# Changing a minibinder against a YqcC-like protein from Paraglaciecola

The binder covers a largely helical surface of a YqcC-like domain-containing protein from Paraglaciecola, where aromatic and aliphatic side chains lie among charged and polar ones. The binder has 84 residues and meets this surface with its first two helices.

Target sequence: MPRSQREVETQLQKLATAMGELALWSESIPTEQAMLSNAPFACDSMAFEKWLQFIFIPKLNKCMQLKQPLPNQMGLYAMGEQCFSELKQRQLILPILRQIDQLFAE

Starting binder: DRRFLFRLLRALIRTVFRIIERLADEDPSMVVDIVQFGITAVKIPFKADDDDDDDEEDEEEEEELEEYLEILEDLEKKFKKRAQ

Predicted complex (target, then binder):
Amino acid sequence: MPRSQREVETQLQKLATAMGELALWSESIPTEQAMLSNAPFACDSMAFEKWLQFIFIPKLNKCMQLKQPLPNQMGLYAMGEQCFSELKQRQLILPILRQIDQLFAE
Amino acid sequence: DRRFLFRLLRALIRTVFRIIERLADEDPSMVVDIVQFGITAVKIPFKADDDDDDDEEDEEEEEELEEYLEILEDLEKKFKKRAQ
């Protein structure tokens, strides 16, 4: 039984909402200076956060709108464990990443 | 803006390589999951936008991404081979 793309869309919406609640969602595009920052902790998590916001979510929504194939594996949970290990409220986002991985592992 | 998205993807892949380097020493069994994330991350922009026939100005960026993909695929093979 193929999984519903509505489930994927729902989890992407939950991901965006959680990112907003965790202050990981940007209202504007980061400056080039911020992207090249040498801050040890911000660099590791910031690239993953912004990739989720500006590449992953929009591209997957576009794939579903155009009925194109979705990825067959992701690894979001593994990256989230590495990138968000110091985030106190990581339980707001990590289960969503795991669920998305499970939807794509079918 | 393609320039922003490419720089963002580059920053992400650098992060992936840093994590791989750390895990290779501490927990090699987890490296495959991170490598597989990196492979998928490199492929998403091109797969989701397959109606584009890229311009010449994008060629250097695509070559860079292809180099990352090649490195990641080699790493995937090396670490899966250790599981045998």
């Amino acid at each position: 039984m193929p999984r519903s793309q509505r489930e994927v869309e729902t989890q992407l919406q939950k991901l965006a909402t959680a990112m907003g609640e965790l202050a990981l969602w940007s209202e504007s595009i980061p400056t080039e200076q911020a992207m090249l920052s040498n801050a040890p902790f911000a660099c590791d998590s910031m690239a993953f956060e912004k990739w989720l916001q500006f590449i992953f979510i929009p591209k997957l929504n576009k794939c579903m709108q155009l009925k194109q194939p979705l990825p067959n594996q992701m690894g979001l949970y593994a990256m989230g464990e590495q990138c968000f290990s110091e985030l106190k409220q990581r339980q707001l986002i990590l289960p969503i990443l795991r669920q998305i991985d499970q939807l794509f592992a079918e | 803006d393609r320039r922003f998205l490419f720089r963002l993807l580059r920053a992400l892949i650098r992060t992936v390589f840093r994590i791989i380097e750390r895990l290779a020493d501490e927990d090699p069994s987890m490296v495959v999951d991170i490598v597989q994330f990196g492979i998928t991350a490199v492929k998403i922009p091109f797969k989701a936008d397959d109606d584009d026939d890229d311009d010449e100005e994008d060629e250097e960026e695509e070559e860079e991404l292809e180099e990352y993909l090649e490195i990641l695929e080699d790493l995937e093979k090396k670490f899966k081979k250790r599981a045998q």

Every structure and every effect on binding here comes from computer modelling, and none is measured. Each design changes the parent, meaning the best binder so far.

## p.Phe4Gln, p.Arg7Leu and p.Leu8Ile

What do these three changes in the binder's first helix do?

Prediction: Affinity increases, and this design becomes the parent. Binder Phe4 lies against target Ile29, Pro30 and Phe54, whereas Gln4 touches Ile29 and Met35 and hydrogen-bonds to the Pro30 backbone. Binder Leu7 gives up arginine's salt bridge with target Glu32 and packs against Glu32 and Met35. Binder Ile8 stays beside target Trp51, Phe54 and Ile55, exchanging Ala47 for Ile29. Better packing around target Ile29 and Met35 may explain the gain, though no single change can be credited.

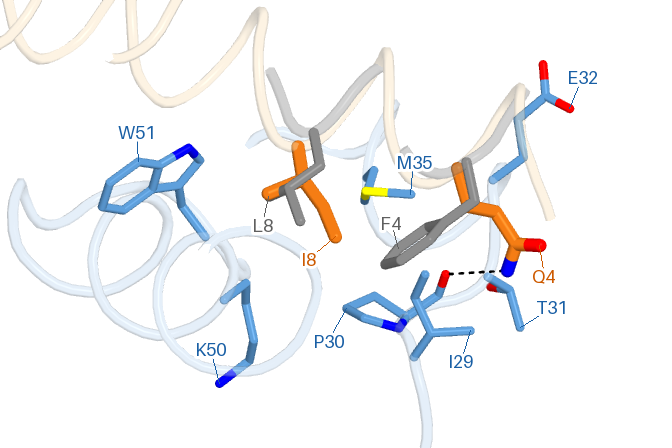
Changes p.Leu8Ile and p.Phe4Gln are shown near target Ile29, Met35 and Trp51, with old side chains gray, new ones orange and target residues blue. Dashes in these pictures mark polar contacts in a single prediction; the description keeps to bonds found in a majority of the models.

## p.Gln4Ala, p.Asp33Lys and p.Leu69Lys

What follows from shortening binder position 4 and adding lysines to the second and third helices?

Prediction: Binding is essentially unchanged. Binder Ala4 keeps target Ile29 but loses Met35 and the Pro30 hydrogen bond, suggesting that this bond is dispensable. Binder Lys33 rests on target Ala78, which aspartate only grazes. Position 69 has no lasting target contact in either form.

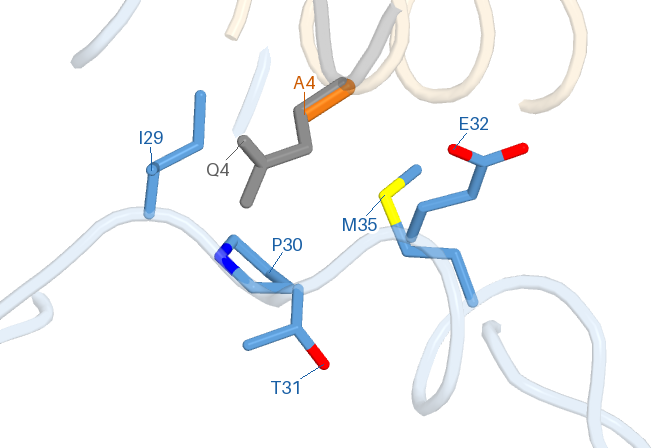
Change p.Gln4Ala is shown beside target Ile29, Pro30 and Met35.

## p.Gln4Lys, p.Arg10Gln and p.Ala11Ser

How does the first helix respond to these polar replacements?

Prediction: Affinity stays about level. Binder Lys4 retains only target Ile29. Binder Gln10 loses arginine's faint touch on target Leu36, and Ser11 brushes target Ala47 where alanine sits against Phe41. These contacts seem to have some slack.

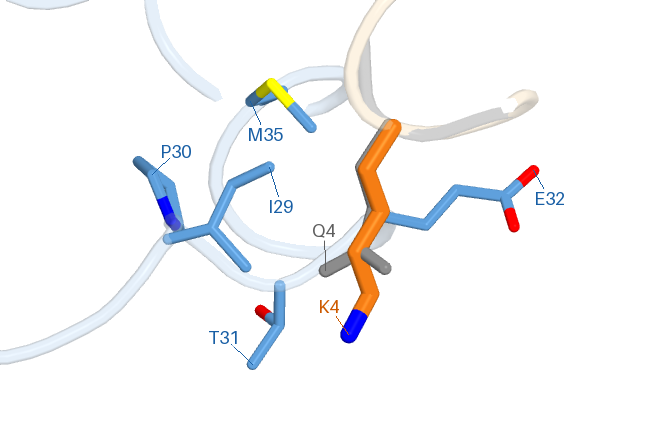
Change p.Gln4Lys is shown near target Ile29, Pro30 and Glu32.

## p.Asp33Pro, p.Gln36His and p.Phe46Trp

What happens with three new ring-containing residues along the second helix?

Prediction: The effect is neutral. Binder positions 33 and 36 still only skim the target, at Ala78 and at Gln73 and Met74 respectively. Binder Trp46 meets target Ile55 as phenylalanine does, so the larger ring appears to add little.

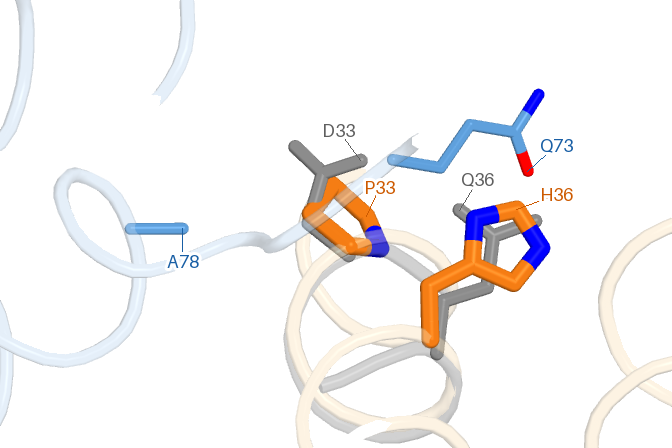
Changes p.Gln36His and p.Asp33Pro are shown with target Gln73 and Ala78.

## p.Leu12Ile and p.Leu23Phe

Does exchanging two first-helix leucines for other hydrophobic residues matter?

Prediction: Binding remains much the same. Binder Ile12 keeps leucine's contacts with target Ala47, Phe48 and Trp51 and also reaches Met79. Binder Phe23 lies on target Gln82, like the leucine it replaces. Preserving nonpolar character plausibly preserves the fit.

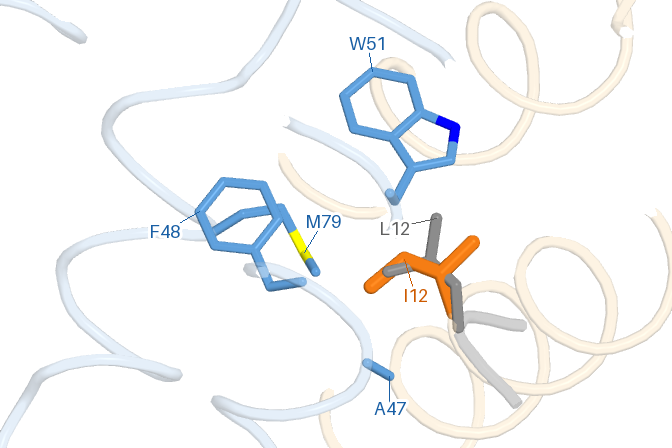
Change p.Leu12Ile is shown among target Ala47, Phe48, Trp51 and Met79.

## p.Leu12Gln and p.Val16Tyr

What about an amide at binder position 12 and a phenol ring one turn later?

Prediction: Affinity decreases sharply, and the model finds no reliable binding arrangement. In the parent, binder Leu12 nestles against target Ala47, Phe48 and Trp51, while Val16 meets Met79. Glutamine may bury polar atoms without partners, and tyrosine may be too bulky. Either could be responsible.

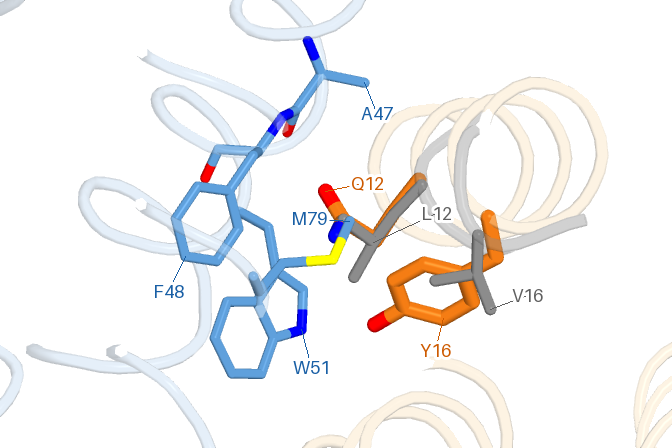
Changes p.Leu12Gln and p.Val16Tyr are shown with target Phe48, Trp51 and Met79.

## p.Ala11Asn and p.Phe46Leu

What comes of enlarging binder position 11 while trimming position 46?

Prediction: There is no clear shift in binding. Binder Asn11 keeps the contact with target Phe41. Binder Leu46 still meets target Ile55 and adds a backbone hydrogen bond to Lys59, so an aromatic ring seems unnecessary there.

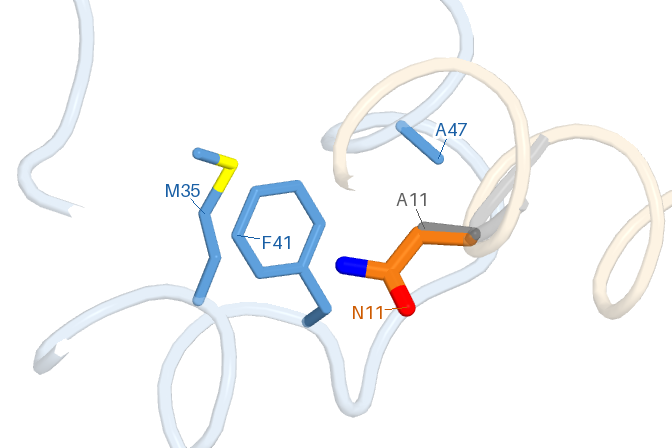
Change p.Ala11Asn is shown near target Met35, Phe41 and Ala47.

## p.Leu5Phe, p.Leu12Lys and p.Ala41Leu

How do two larger hydrophobic residues and a lysine fare on the binder's contact face?

Prediction: The effect is strongly negative, leaving the binder's placement uncertain. In the parent, binder Leu5 touches target Ile29, Phe54 and Ile55, while Leu12 and Ala41 both touch Trp51. Burying lysine's charge there is probably costly, consistent with the Gln12 design, but crowding from Phe5 or Leu41 could contribute.

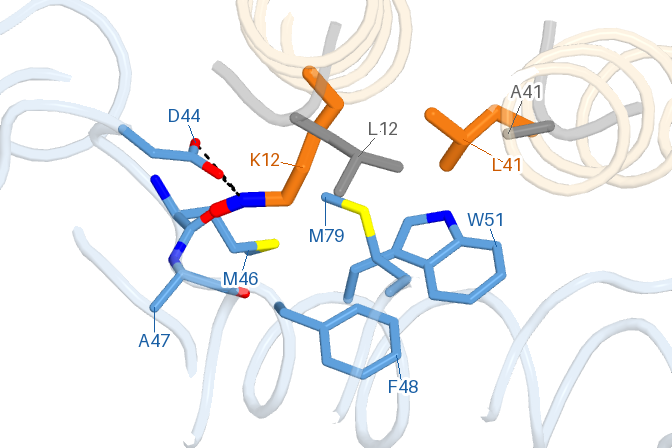
Changes p.Leu12Lys and p.Ala41Leu are shown around target Phe48 and Trp51.

## p.Ala11Ile and p.Ile34Trp

What does extra bulk on both contacting helices do?

Prediction: It is expected to hurt badly, and no dependable complex emerges. The parent's Ala11 sits against target Phe41, and its Ile34 against Ala78 and Met79. Tryptophan may not fit the latter space. Position 11 accepts serine and asparagine, but branched isoleucine could still share the blame.

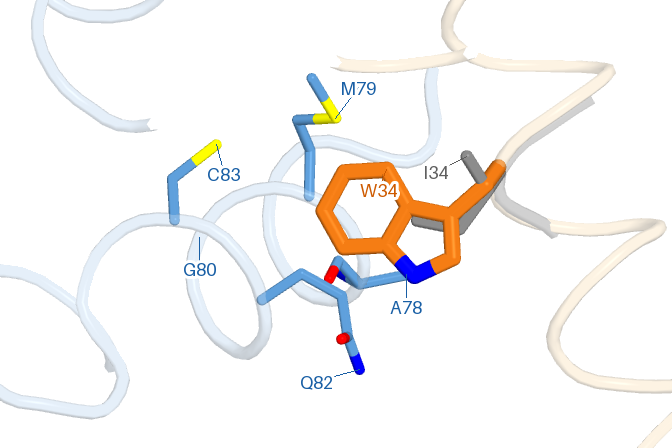
Change p.Ile34Trp is overlaid on the parent's pose beside target Ala78, Met79 and Gln82.

## p.Leu9Val, p.Arg10Gln and p.Ala41Pro

What results from two first-helix replacements combined with a proline in the second helix?

Prediction: Binding is greatly reduced, with no trustworthy docked structure. The parent's Leu9 only brushes target Trp51 and Ile55, and Gln10 is tolerated in an earlier design. Suspicion therefore falls on binder Pro41, which could distort the helix where alanine meets target Trp51. A contribution from Val9 remains possible.

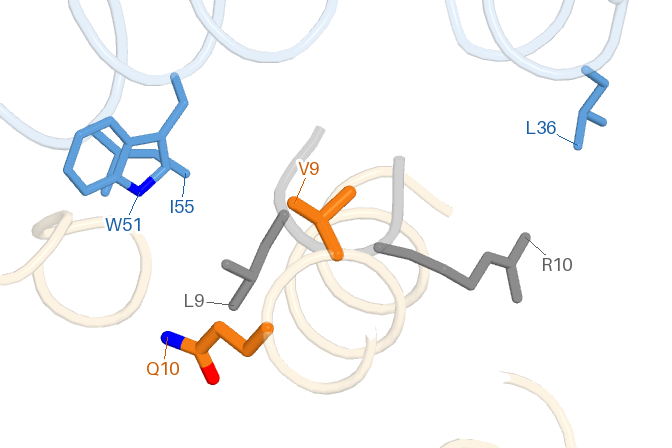
Changes p.Leu9Val and p.Arg10Gln are overlaid on the parent's pose near target Leu36, Trp51 and Ile55.

## p.Leu23Gln and p.Phe37Trp

What if binder position 23 turns polar and the ring at position 37 grows?

Prediction: Affinity decreases. Binder Gln23 has only a weak touch on target Gln82, where leucine packs. Binder Trp37 keeps phenylalanine's neighbours, target Phe48, Trp51, Gly75, Leu76 and Met79, but binder Thr40 loses its hydrogen bond to the target Gln73 backbone. The larger ring may nudge the helix, although the lost leucine packing could also explain the decline.

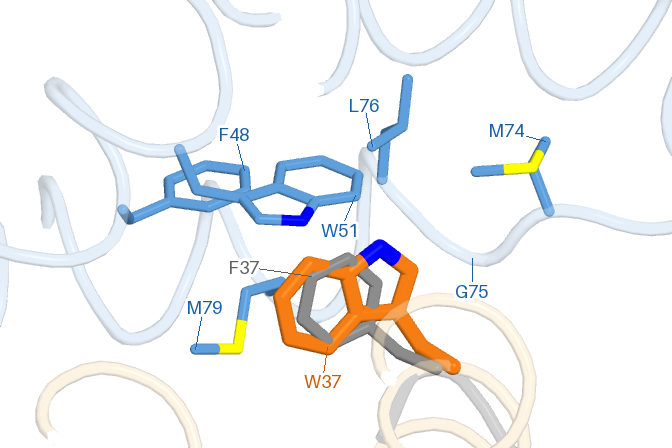
Change p.Phe37Trp is shown among target Phe48, Trp51, Leu76 and Met79.

## p.Gln4Ala and p.Pro45Phe

How does alanine at binder position 4 combine with phenylalanine late in the second helix?

Prediction: Binding is about the same as the parent's. Binder Ala4 again keeps only target Ile29. Binder Phe45 replaces proline's packing on target Lys59 with a backbone hydrogen bond to it, while neighbouring Phe46 loses target Ile55. Gains and losses may cancel.

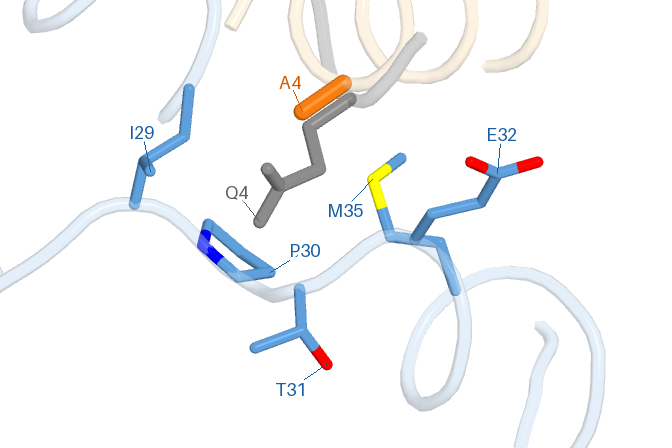
Change p.Gln4Ala is shown with target Ile29, Pro30 and Met35.

## p.Phe37Asn and p.Ile44Leu

What do an amide and a leucine do at these second-helix positions?

Prediction: Affinity falls steeply, and the model cannot place the binder with confidence. The parent's Phe37 fills a nonpolar site bounded by target Phe48, Trp51, Leu76 and Met79, which small, polar asparagine would probably leave underfilled. Binder Ile44 meets target Trp51 and Lys59; leucine is the milder replacement, but its effect is not isolated.

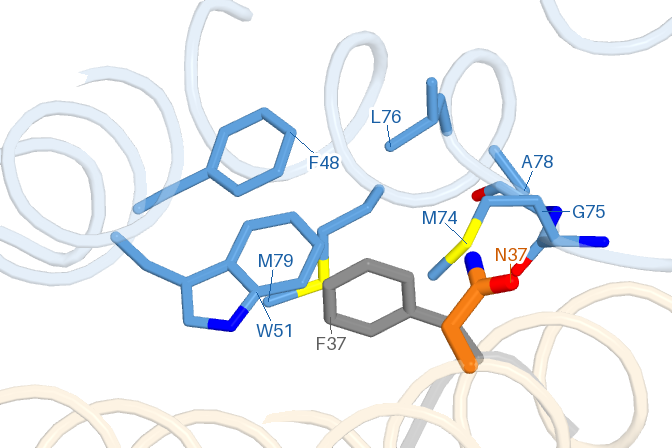
Change p.Phe37Asn is overlaid on the parent's pose among target Phe48, Trp51, Leu76 and Met79.

## p.Gln4Ile, p.Leu9Lys and p.Met30Ile

What is the effect of isoleucines at binder positions 4 and 30, with lysine at 9?

Prediction: Binding barely moves. Binder Ile4 spreads along target Ile29 to Glu32, but binder Leu5 and Ile8 lose Ile29. Binder Lys9 grazes target Ile55, and Ile30 drops methionine's marginal contact with target Glu81 and Gln82. Positions 9 and 30 appear peripheral.

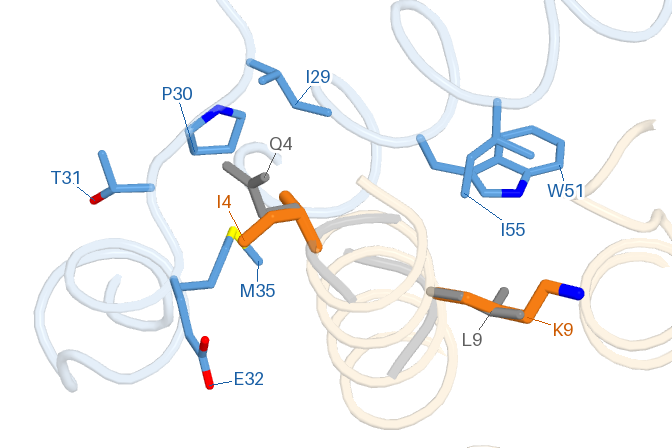
Changes p.Gln4Ile and p.Leu9Lys are shown near target Ile29, Glu32, Trp51 and Ile55.

## p.Thr40Ser and p.Pro45Phe

What happens when phenylalanine at binder position 45 is paired with serine at 40?

Prediction: Binding is improved, and this design becomes the parent. Binder Ser40 preserves threonine's hydrogen bond to the target Gln73 backbone and its contact with Met74. Binder Phe45 takes over target Ile55 from Phe46 and hydrogen-bonds through its backbone to Lys59, against which proline simply packs. Binder Ile44 gains target Phe56, and binder Lys47 gains Lys59 and Cys63. The helix end seems to settle more closely. Since Phe45 brings no gain alongside Ala4, the benefit may depend on Ser40 or on keeping Gln4.

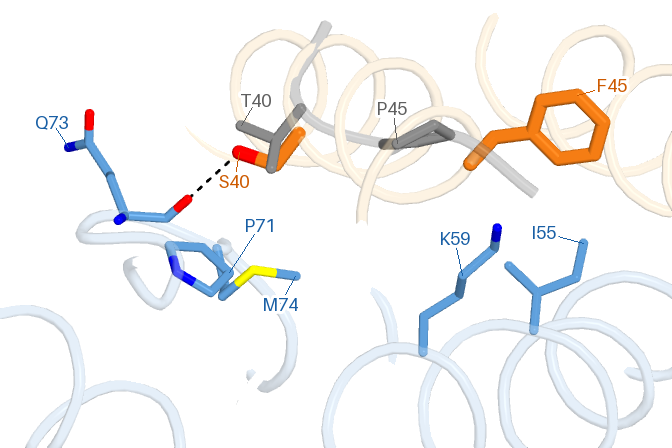
Changes p.Thr40Ser and p.Pro45Phe are shown with target Ile55, Lys59, Gln73 and Met74.

## p.Leu9Gln and p.Ala11Asn

What do two amides in the first helix contribute?

Prediction: Affinity is largely unaffected. Binder Gln9 hydrogen-bonds to target Trp51, which leucine only brushes, and Asn11 stays against target Phe41. Meanwhile binder Leu5 loses target Ile55 and Leu12 loses Ala47, perhaps offsetting the new bond.

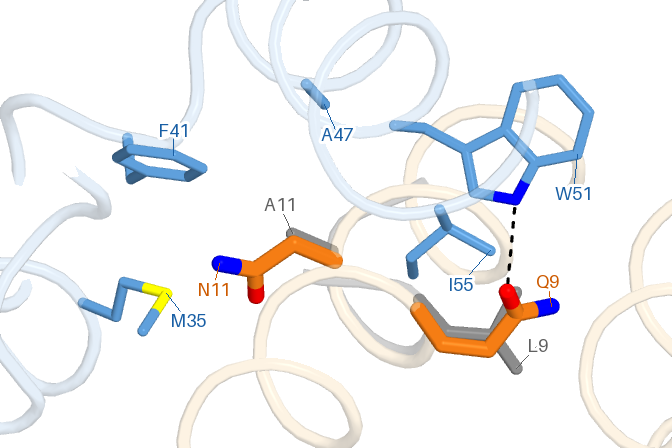
Changes p.Ala11Asn and p.Leu9Gln are shown near target Phe41, Trp51 and Ile55.

## The resulting binder

The best design carries p.Phe4Gln, p.Arg7Leu, p.Leu8Ile, p.Thr40Ser and p.Pro45Phe. Its interface is modelled with confidence, and its predicted binding exceeds that of the starting binder.

Final sequence: DRRQLFLILRALIRTVFRIIERLADEDPSMVVDIVQFGISAVKIFFKADDDDDDDEEDEEEEEELEEYLEILEDLEKKFKKRAQ

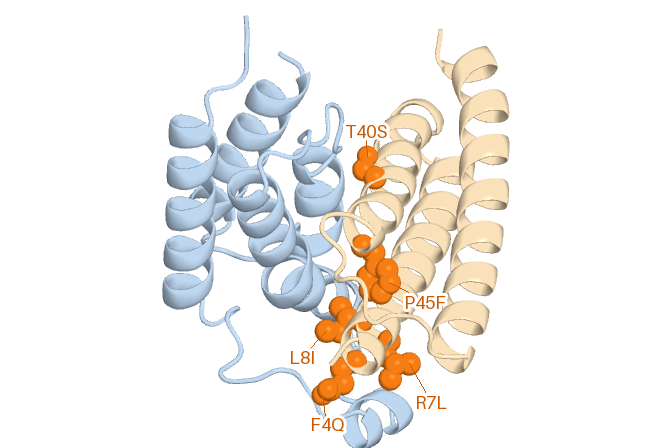
The whole final complex shows the target in pale blue and the binder in pale orange, with side chains that differ from the start as orange spheres.

## What does this target want from a binder?

The predictions favor a close hydrophobic fit around target Phe48, Trp51, Phe54, Ile55 and Met79. That means isoleucine at binder position 8, leucine or isoleucine at 12, phenylalanine at 37, small alanine at 41, and aliphatic residues at 5, 16, 34 and 44. They also favor Leu7 beside target Met35, a hydrophobic residue at 23, and Ser40 together with Phe45. Around the edge, the final model has salt bridges from binder Arg18 and Arg22 to target Asp44, and from binder Asp49 and Asp50 to target Lys59 and Lys62.

Binder positions 4, 9, 10, 30, 33, 36 and 46 accept alternatives with little predicted effect, and 11 accepts small polar residues. The predictions argue against polar or charged residues at 12 and 37, extra bulk at 16, 34, 37 and 41, and proline at 41, although each warning is inferred from a design with several changes.